User: Which surface does this minibinder cover? The target is a type II toxin-antitoxin system RelE/ParE family toxin from Capnocytophaga canimorsus.

Target: MSRLVVWTRIAENELYNSLDYWMKHNKSSVYSNKVFSSVQANLKLLIKNPYLGSPFRYAGVRRFTIMKRFSLYYYFDDDYLYIVHFWDNSRDLENF

Starting binder: MSLRERFAKIYDELEELGVLPDDYEEYIDELQDFILELQEEVLETGEPVSEEQLKKLEEQMEKYAEKLEEVVKKAREKKAKQ

Backbone model:
Amino acid sequence: MSRLVVWTRIAENELYNSLDYWMKHNKSSVYSNKVFSSVQANLKLLIKNPYLGSPFRYAGVRRFTIMKRFSLYYYFDDDYLYIVHFWDNSRDLENF
Amino acid sequence: MSLRERFAKIYDELEELGVLPDDYEEYIDELQDFILELQEEVLETGEPVSEEQLKKLEEQMEKYAEKLEEVVKKAREKKAKQ
Repeated sequence: MSRLVVWTRIAENELYNSLDYWMKHNKSSVYSNKVFSSVQANLKLLIKNPYLGSPFRYAGVRRFTIMKRFSLYYYFDDDYLYIVHFWDNSRDLENF
Repeated sequence: MSLRERFAKIYDELEELGVLPDDYEEYIDELQDFILELQEEVLETGEPVSEEQLKKLEEQMEKYAEKLEEVVKKAREKKAKQ
């Protein structure tokens, strides 16, 4: 059974903000296009095996790491994979 | 029992027992390291994930399930002593 992916408005905005940040930072869309493609490829893995993400603090919420840098936060049912946050972990590590 | 049903049962039991992901983090890390290596192989070659790679992923998930089932067993033994 194949699941459909649903992005919350918050998660979708977080993804686009991250893509926009890297495009402006690099003055090029090359990395952002790679990130977007990697997200799509990994969603195909999660559709087939939603337990690949690890449990995260809240009941039912799972975390899945992409490119050693980004995290998808999601939960799922029989029909859907619900993306509730997209987080750029590398920008958190730039604390001063 | 399918791998999917096996994991659903495992995680229900872990939640019932109050076992947090921090308590089995090393097993989470092992699976995630394998997934990251798989992701790098796919990106490097540009090819779809092969049936062989999917079988290896399922084997790693089965290994992970076995470790989590032992965590459940140990947690139940601890609660039985209380």

Expert: The binder's three helices cover a patch running from the target's N42, across Y51, L52 and P55, to the strand carrying R62, F64 and T65 and the loop at K68. All structures and outcomes here are computed rather than measured, and may be mistaken.

User: Each variant is compared with the parent, the best design so far. Binder Y24, in helix 2, grazes target P55. Is Y24P a stronger binder?

Expert: No, it is predicted to be weaker, with no reliable pose. Proline lacks a backbone NH and may distort the helix.

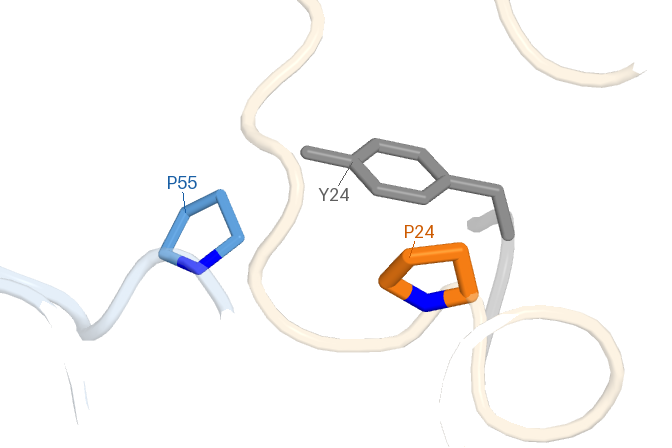
Y24P overlaid on the parent's pose near P55, with the old side chain gray, the new one orange and target residues blue. In every panel, a dashed line is a polar contact in that particular model; the text counts only contacts that most of the models share.

User: Binder F7, in helix 1, rests on target Y51, and L57, in helix 3, on L52. If we introduce F7Y and L57Y, should we expect improvement?

Expert: No, expect a decline, and the model cannot place the binder with confidence. Added bulk or polarity may be responsible, but neither substitution can be singled out.

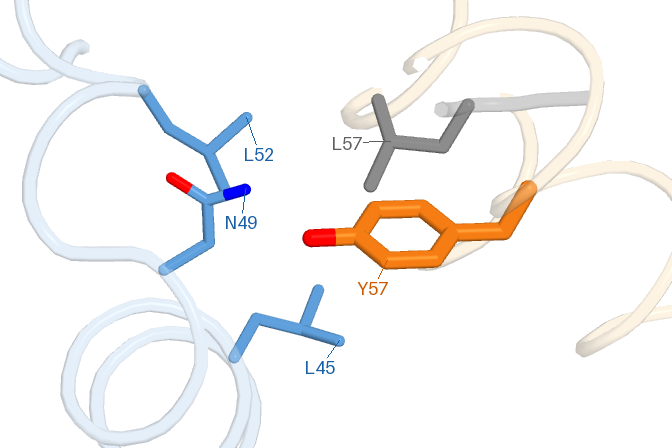
L57Y with target L45, N49 and L52.

User: Binder E40, in helix 2, forms a salt bridge with target K68. True or false: E40L weakens binding.

Expert: True, as predicted, and the pose becomes uncertain. Leucine cannot pair with lysine, which may explain the loss.

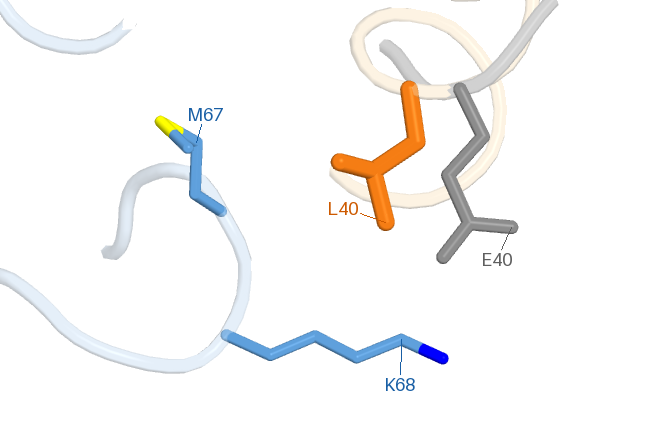
E40L overlaid on the parent's pose near target M67 and K68.

User: Binder Y11, in helix 1, lies against target Y51, P55 and R62. Describe how Y11L binds.

Expert: More weakly than the parent, by prediction, with no dependable pose. Leucine probably cannot span those residues as the aromatic ring does.

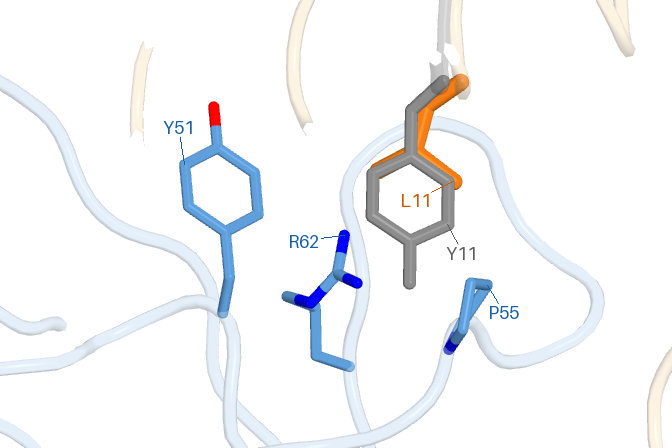
Y11L overlaid on the parent's pose near target Y51, P55 and R62.

User: Binder I28, in helix 2, contacts target S54. Tell me whether I28L gains or loses affinity.

Expert: It loses predicted affinity, and no convincing pose emerges. The residues are isomers, so shape may matter here.

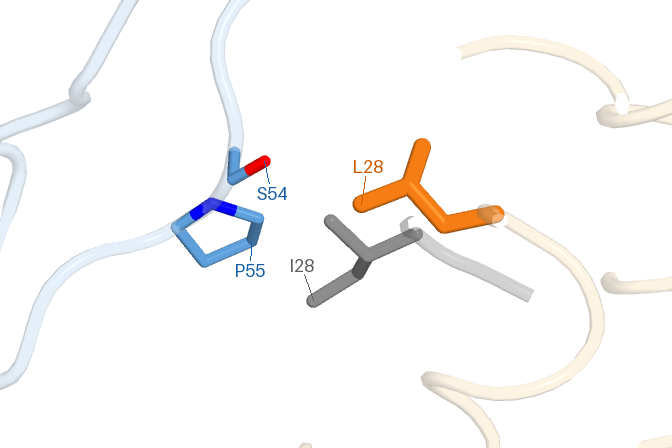
I28L with target S54 and P55.

User: Binder R4, in helix 1, touches target Y51, pairs with D78 and sits near the like-charged R3. Is R4E a stronger binder?

Expert: Yes, it is predicted to be far stronger and becomes the parent. E4 forms a salt bridge with R3 and lies against P50 and Y51. Turning repulsion from R3 into attraction apparently outweighs the new repulsion from D78.

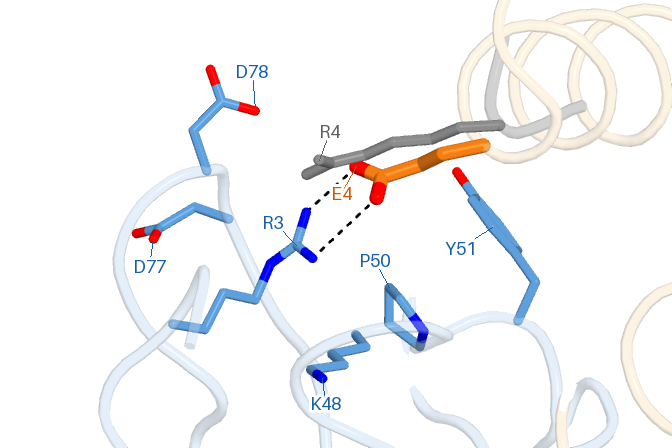
R4E with target R3, P50, Y51 and D78.

User: Binder L43, in helix 2, touches target K34 and M67. Should we expect L43W to improve binding?

Expert: No, expect a decline. W43 keeps K34 but loses M67, suggesting that the large ring fits poorly in this parent.

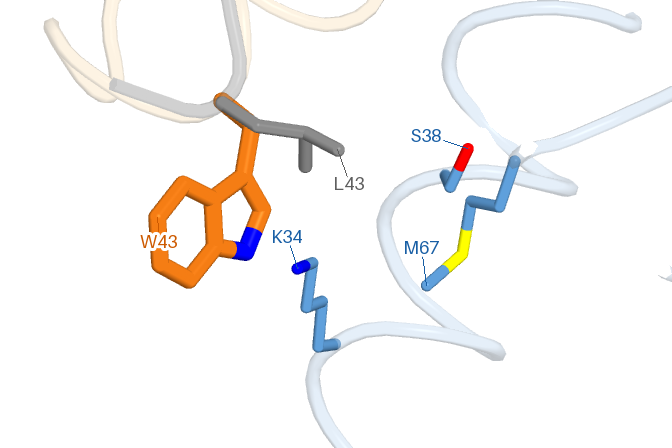
L43W with target K34, S38 and M67.

User: Binder Q39, in helix 2, hydrogen-bonds to target N42 and the backbone of T65 and M67. True or false: Q39M weakens binding.

Expert: False, predicted binding strengthens, and Q39M is carried forward. M39 nestles against A41, N42 and L45, while binder L43 shifts from K34 to S38 and L36 reaches M67. Nonpolar packing seems worth more here than the lost hydrogen bonds.

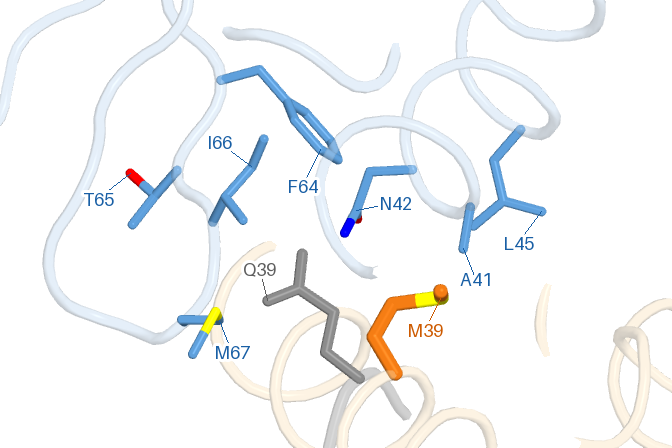
Q39M with target A41, N42, L45, T65 and M67.

User: Binder E4 pairs with target R3 and touches P50 and Y51. Describe how E4V binds.

Expert: It is modelled as weaker than the parent. V4 retains only Y51, which suggests that the acid contributes something beyond removing arginine's repulsion.

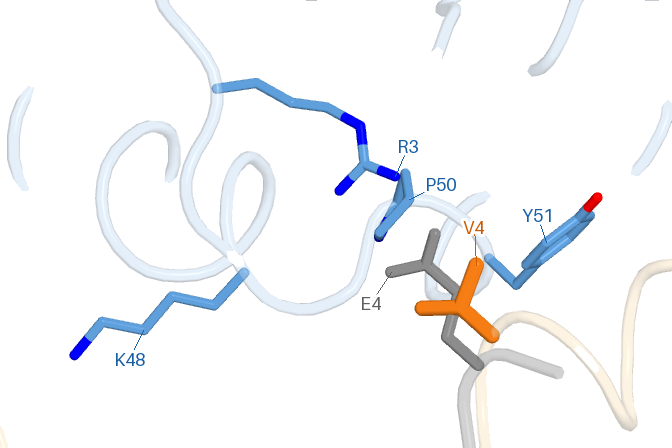
E4V with target R3, P50 and Y51.

User: Binder A8, in helix 1, sits against target Y51. Does A8D gain or lose affinity?

Expert: It loses a great deal of predicted affinity. D8 only brushes R62, and both it and binder Y11 lose Y51. A larger, charged group probably disrupts the close fit around that ring.

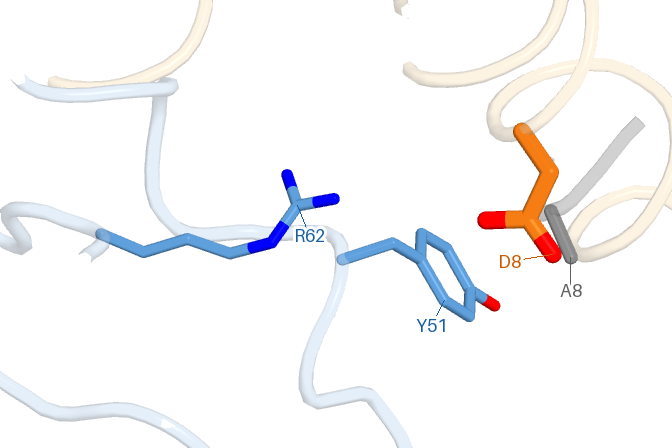
A8D with target Y51 and R62.

User: Binder F7 touches target Y51, and I35, in helix 2, touches L52 and F64. Is the variant with F7Y and I35V stronger?

Expert: No, it is predicted to be about equivalent, so the parent stays. Both new residues keep the same partners, and binder Q32 gains hydrogen bonds to the target's backbone while P21 loses P55. The pair seems tolerated, though opposing effects could cancel.

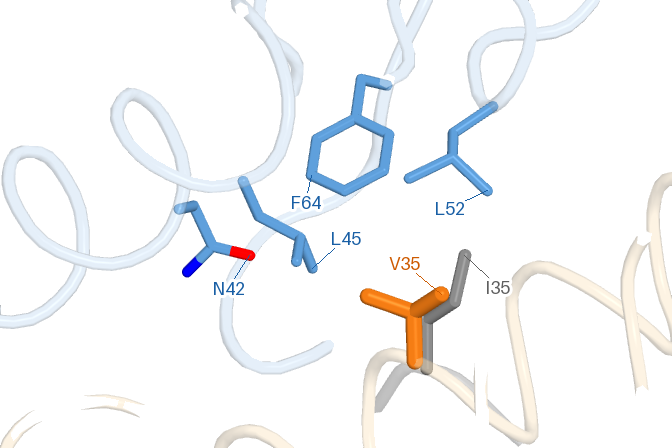
I35V with target L45, L52 and F64.

User: Binder L36, in helix 2, lies along target T65, I66, M67 and K68. If we introduce L36Q, should we expect improvement?

Expert: No, expect weaker binding. Q36 hydrogen-bonds to the K68 backbone but gives up I66 and M67. That bond probably cannot repay the lost hydrophobic contact.

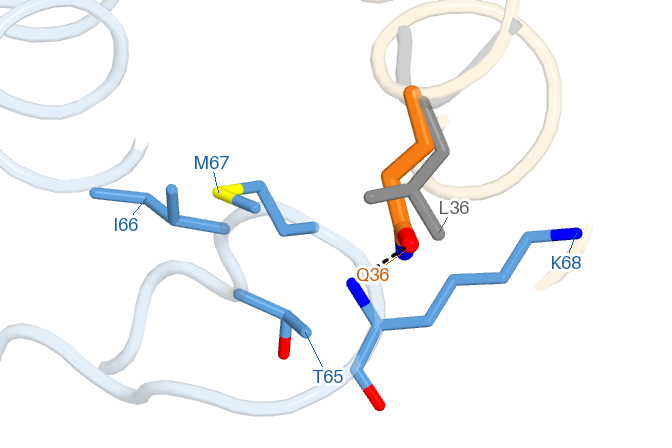
L36Q with target T65, I66, M67 and K68.

User: Binder Y11 still spans target Y51, P55 and R62. True or false: Y11K weakens binding.

Expert: True, and the predicted drop is large. K11 only skims Y51, and binder A8 loses that ring too. Lysine lacks a flat packing face, and its charge is probably unwelcome near R62.

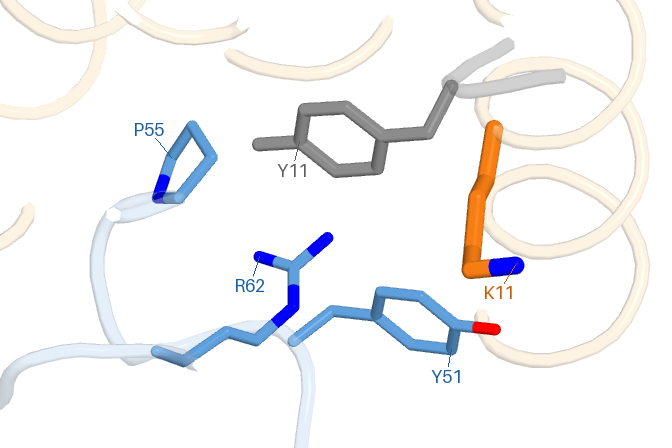
Y11K with target Y51, P55 and R62.

User: Binder I28 touches target S54 in the current parent too. Describe how I28L binds in this background.

Expert: Much more weakly, by prediction. L28 still meets S54, but binder P21 loses P55, and Q32 and L36 no longer pack against T65. Different branching may shift helix 2, although the local contact does not explain so large a drop.

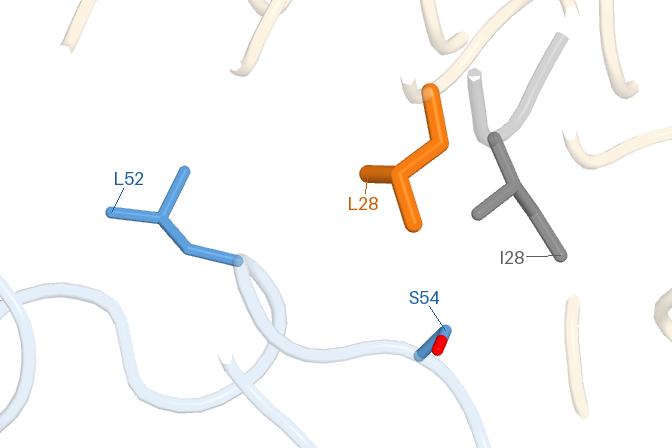
I28L with target L52 and S54.

User: Binder Q32, in helix 2, touches and hydrogen-bonds to target T65. Tell me whether Q32L gains or loses affinity.

Expert: Predicted affinity falls sharply, leaving no trustworthy pose. Leucine's side chain cannot hydrogen-bond, so the edge of this strand probably needs a polar partner.

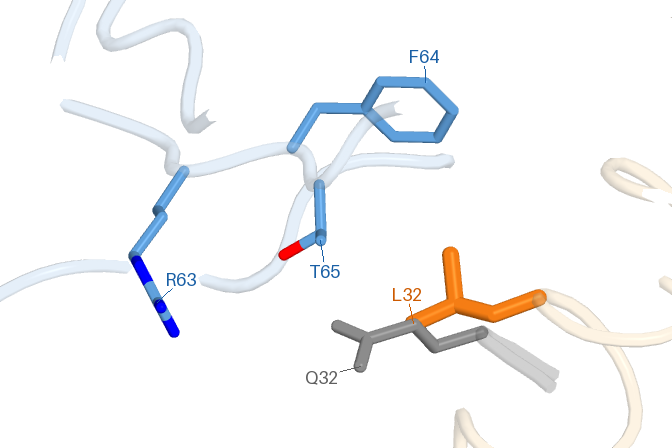
Q32L with target R63, F64 and T65.

User: Is Y11G, which removes the binder's ring from target Y51, P55 and R62, a stronger binder?

Expert: No, it is predicted to be far weaker, and its placement is unresolved. Glycine offers no side chain and may loosen the helix. As with leucine and lysine, the missing ring is the likely cost.

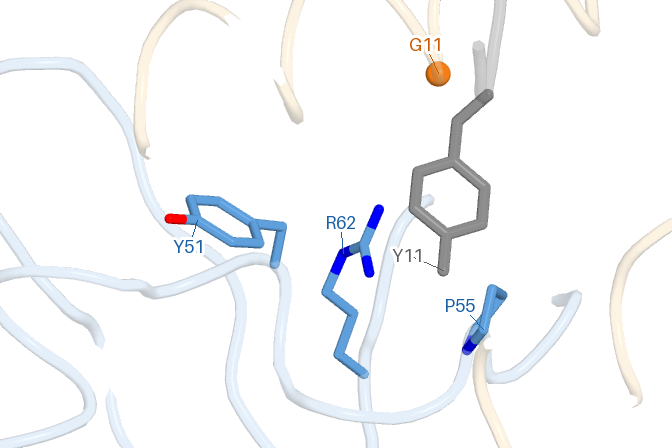
Y11G with target Y51, P55 and R62.

User: Binder A8 rests on target Y51. Should we expect A8Q to improve binding?

Expert: No, expect a decline. Q8 still touches Y51, while binder L36 loses T65. The contacts give no clear cause, but together with A8D this suggests a preference for a small nonpolar residue.

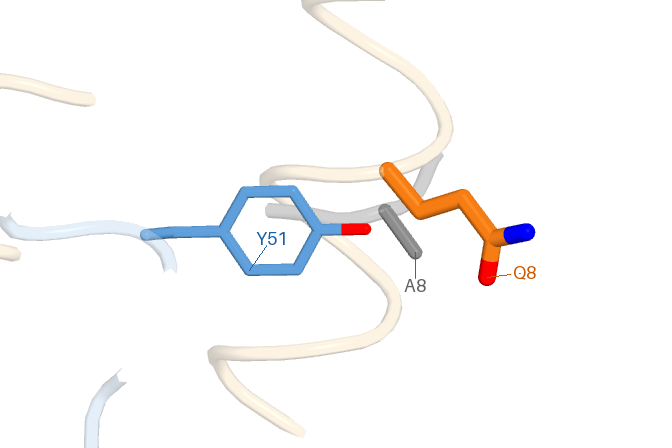
A8Q with target Y51.

User: Binder L36 covers target T65 through K68, and L43 now touches S37 and S38. True or false: L36Y with L43W weakens binding.

Expert: False, predicted binding improves, and both are kept. Y36 lies against M67 and K68, and W43 against K34 and S37. Binder D33 gains a salt bridge with K68, and E40 with K34. The rings may settle helix 2 into a better position, but neither earns the credit alone: L43W by itself fared worse in an earlier parent lacking M39.

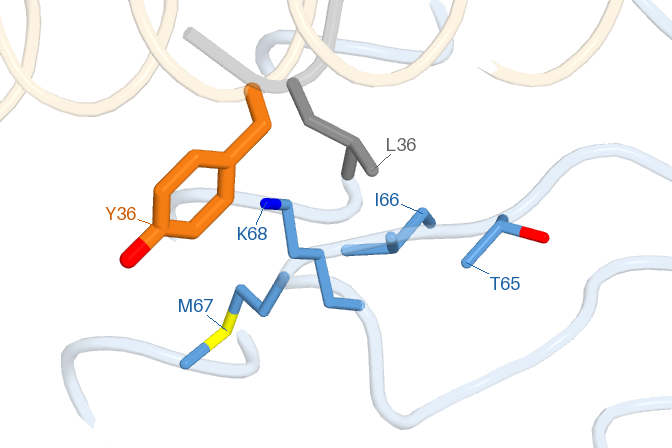
L36Y with target T65, I66, M67 and K68.

User: Which design is best overall?

Expert: The one carrying R4E, L36Y, Q39M and L43W. It is predicted to bind far better than the start, with a confidently modelled interface.

Final binder: MSLEERFAKIYDELEELGVLPDDYEEYIDELQDFIYELMEEVWETGEPVSEEQLKKLEEQMEKYAEKLEEVVKKAREKKAKQ

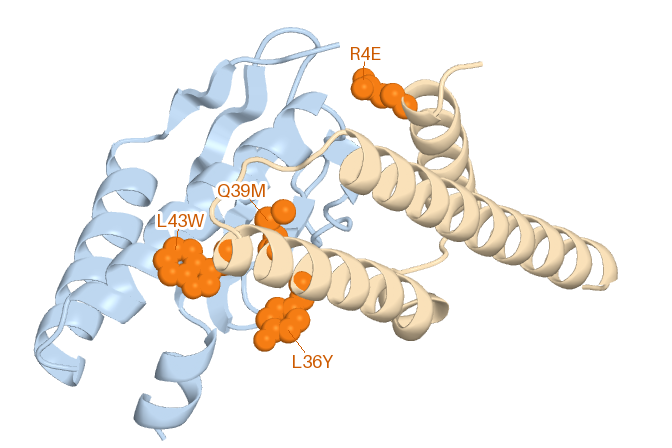
The final complex, with the target pale blue, the binder pale orange and the substituted side chains as orange spheres.

User: What does this target want from a binder?

Expert: The predictions favor a close fit around target Y51, with an acid at binder position 4 facing R3, aromatics at 7 and 11, and alanine at 8. Binder L31, I35, L57 and M61 give target L52 nonpolar cover, and methionine at 39 extends it toward A41 and L45.

Along helix 2, they favor isoleucine at 28, glutamine at 32, tyrosine at 36 together with tryptophan at 43, and acids at 33 and 40 facing target K68 and K34.

They disfavor arginine or valine at binder position 4, larger polar residues at 8, losing the ring at 11, proline at 24, glutamine at 36, and leucine at 28, 32 or 40. The evidence at 24 and 40 is thinner, since those variants give no reliable pose and come only from the starting design.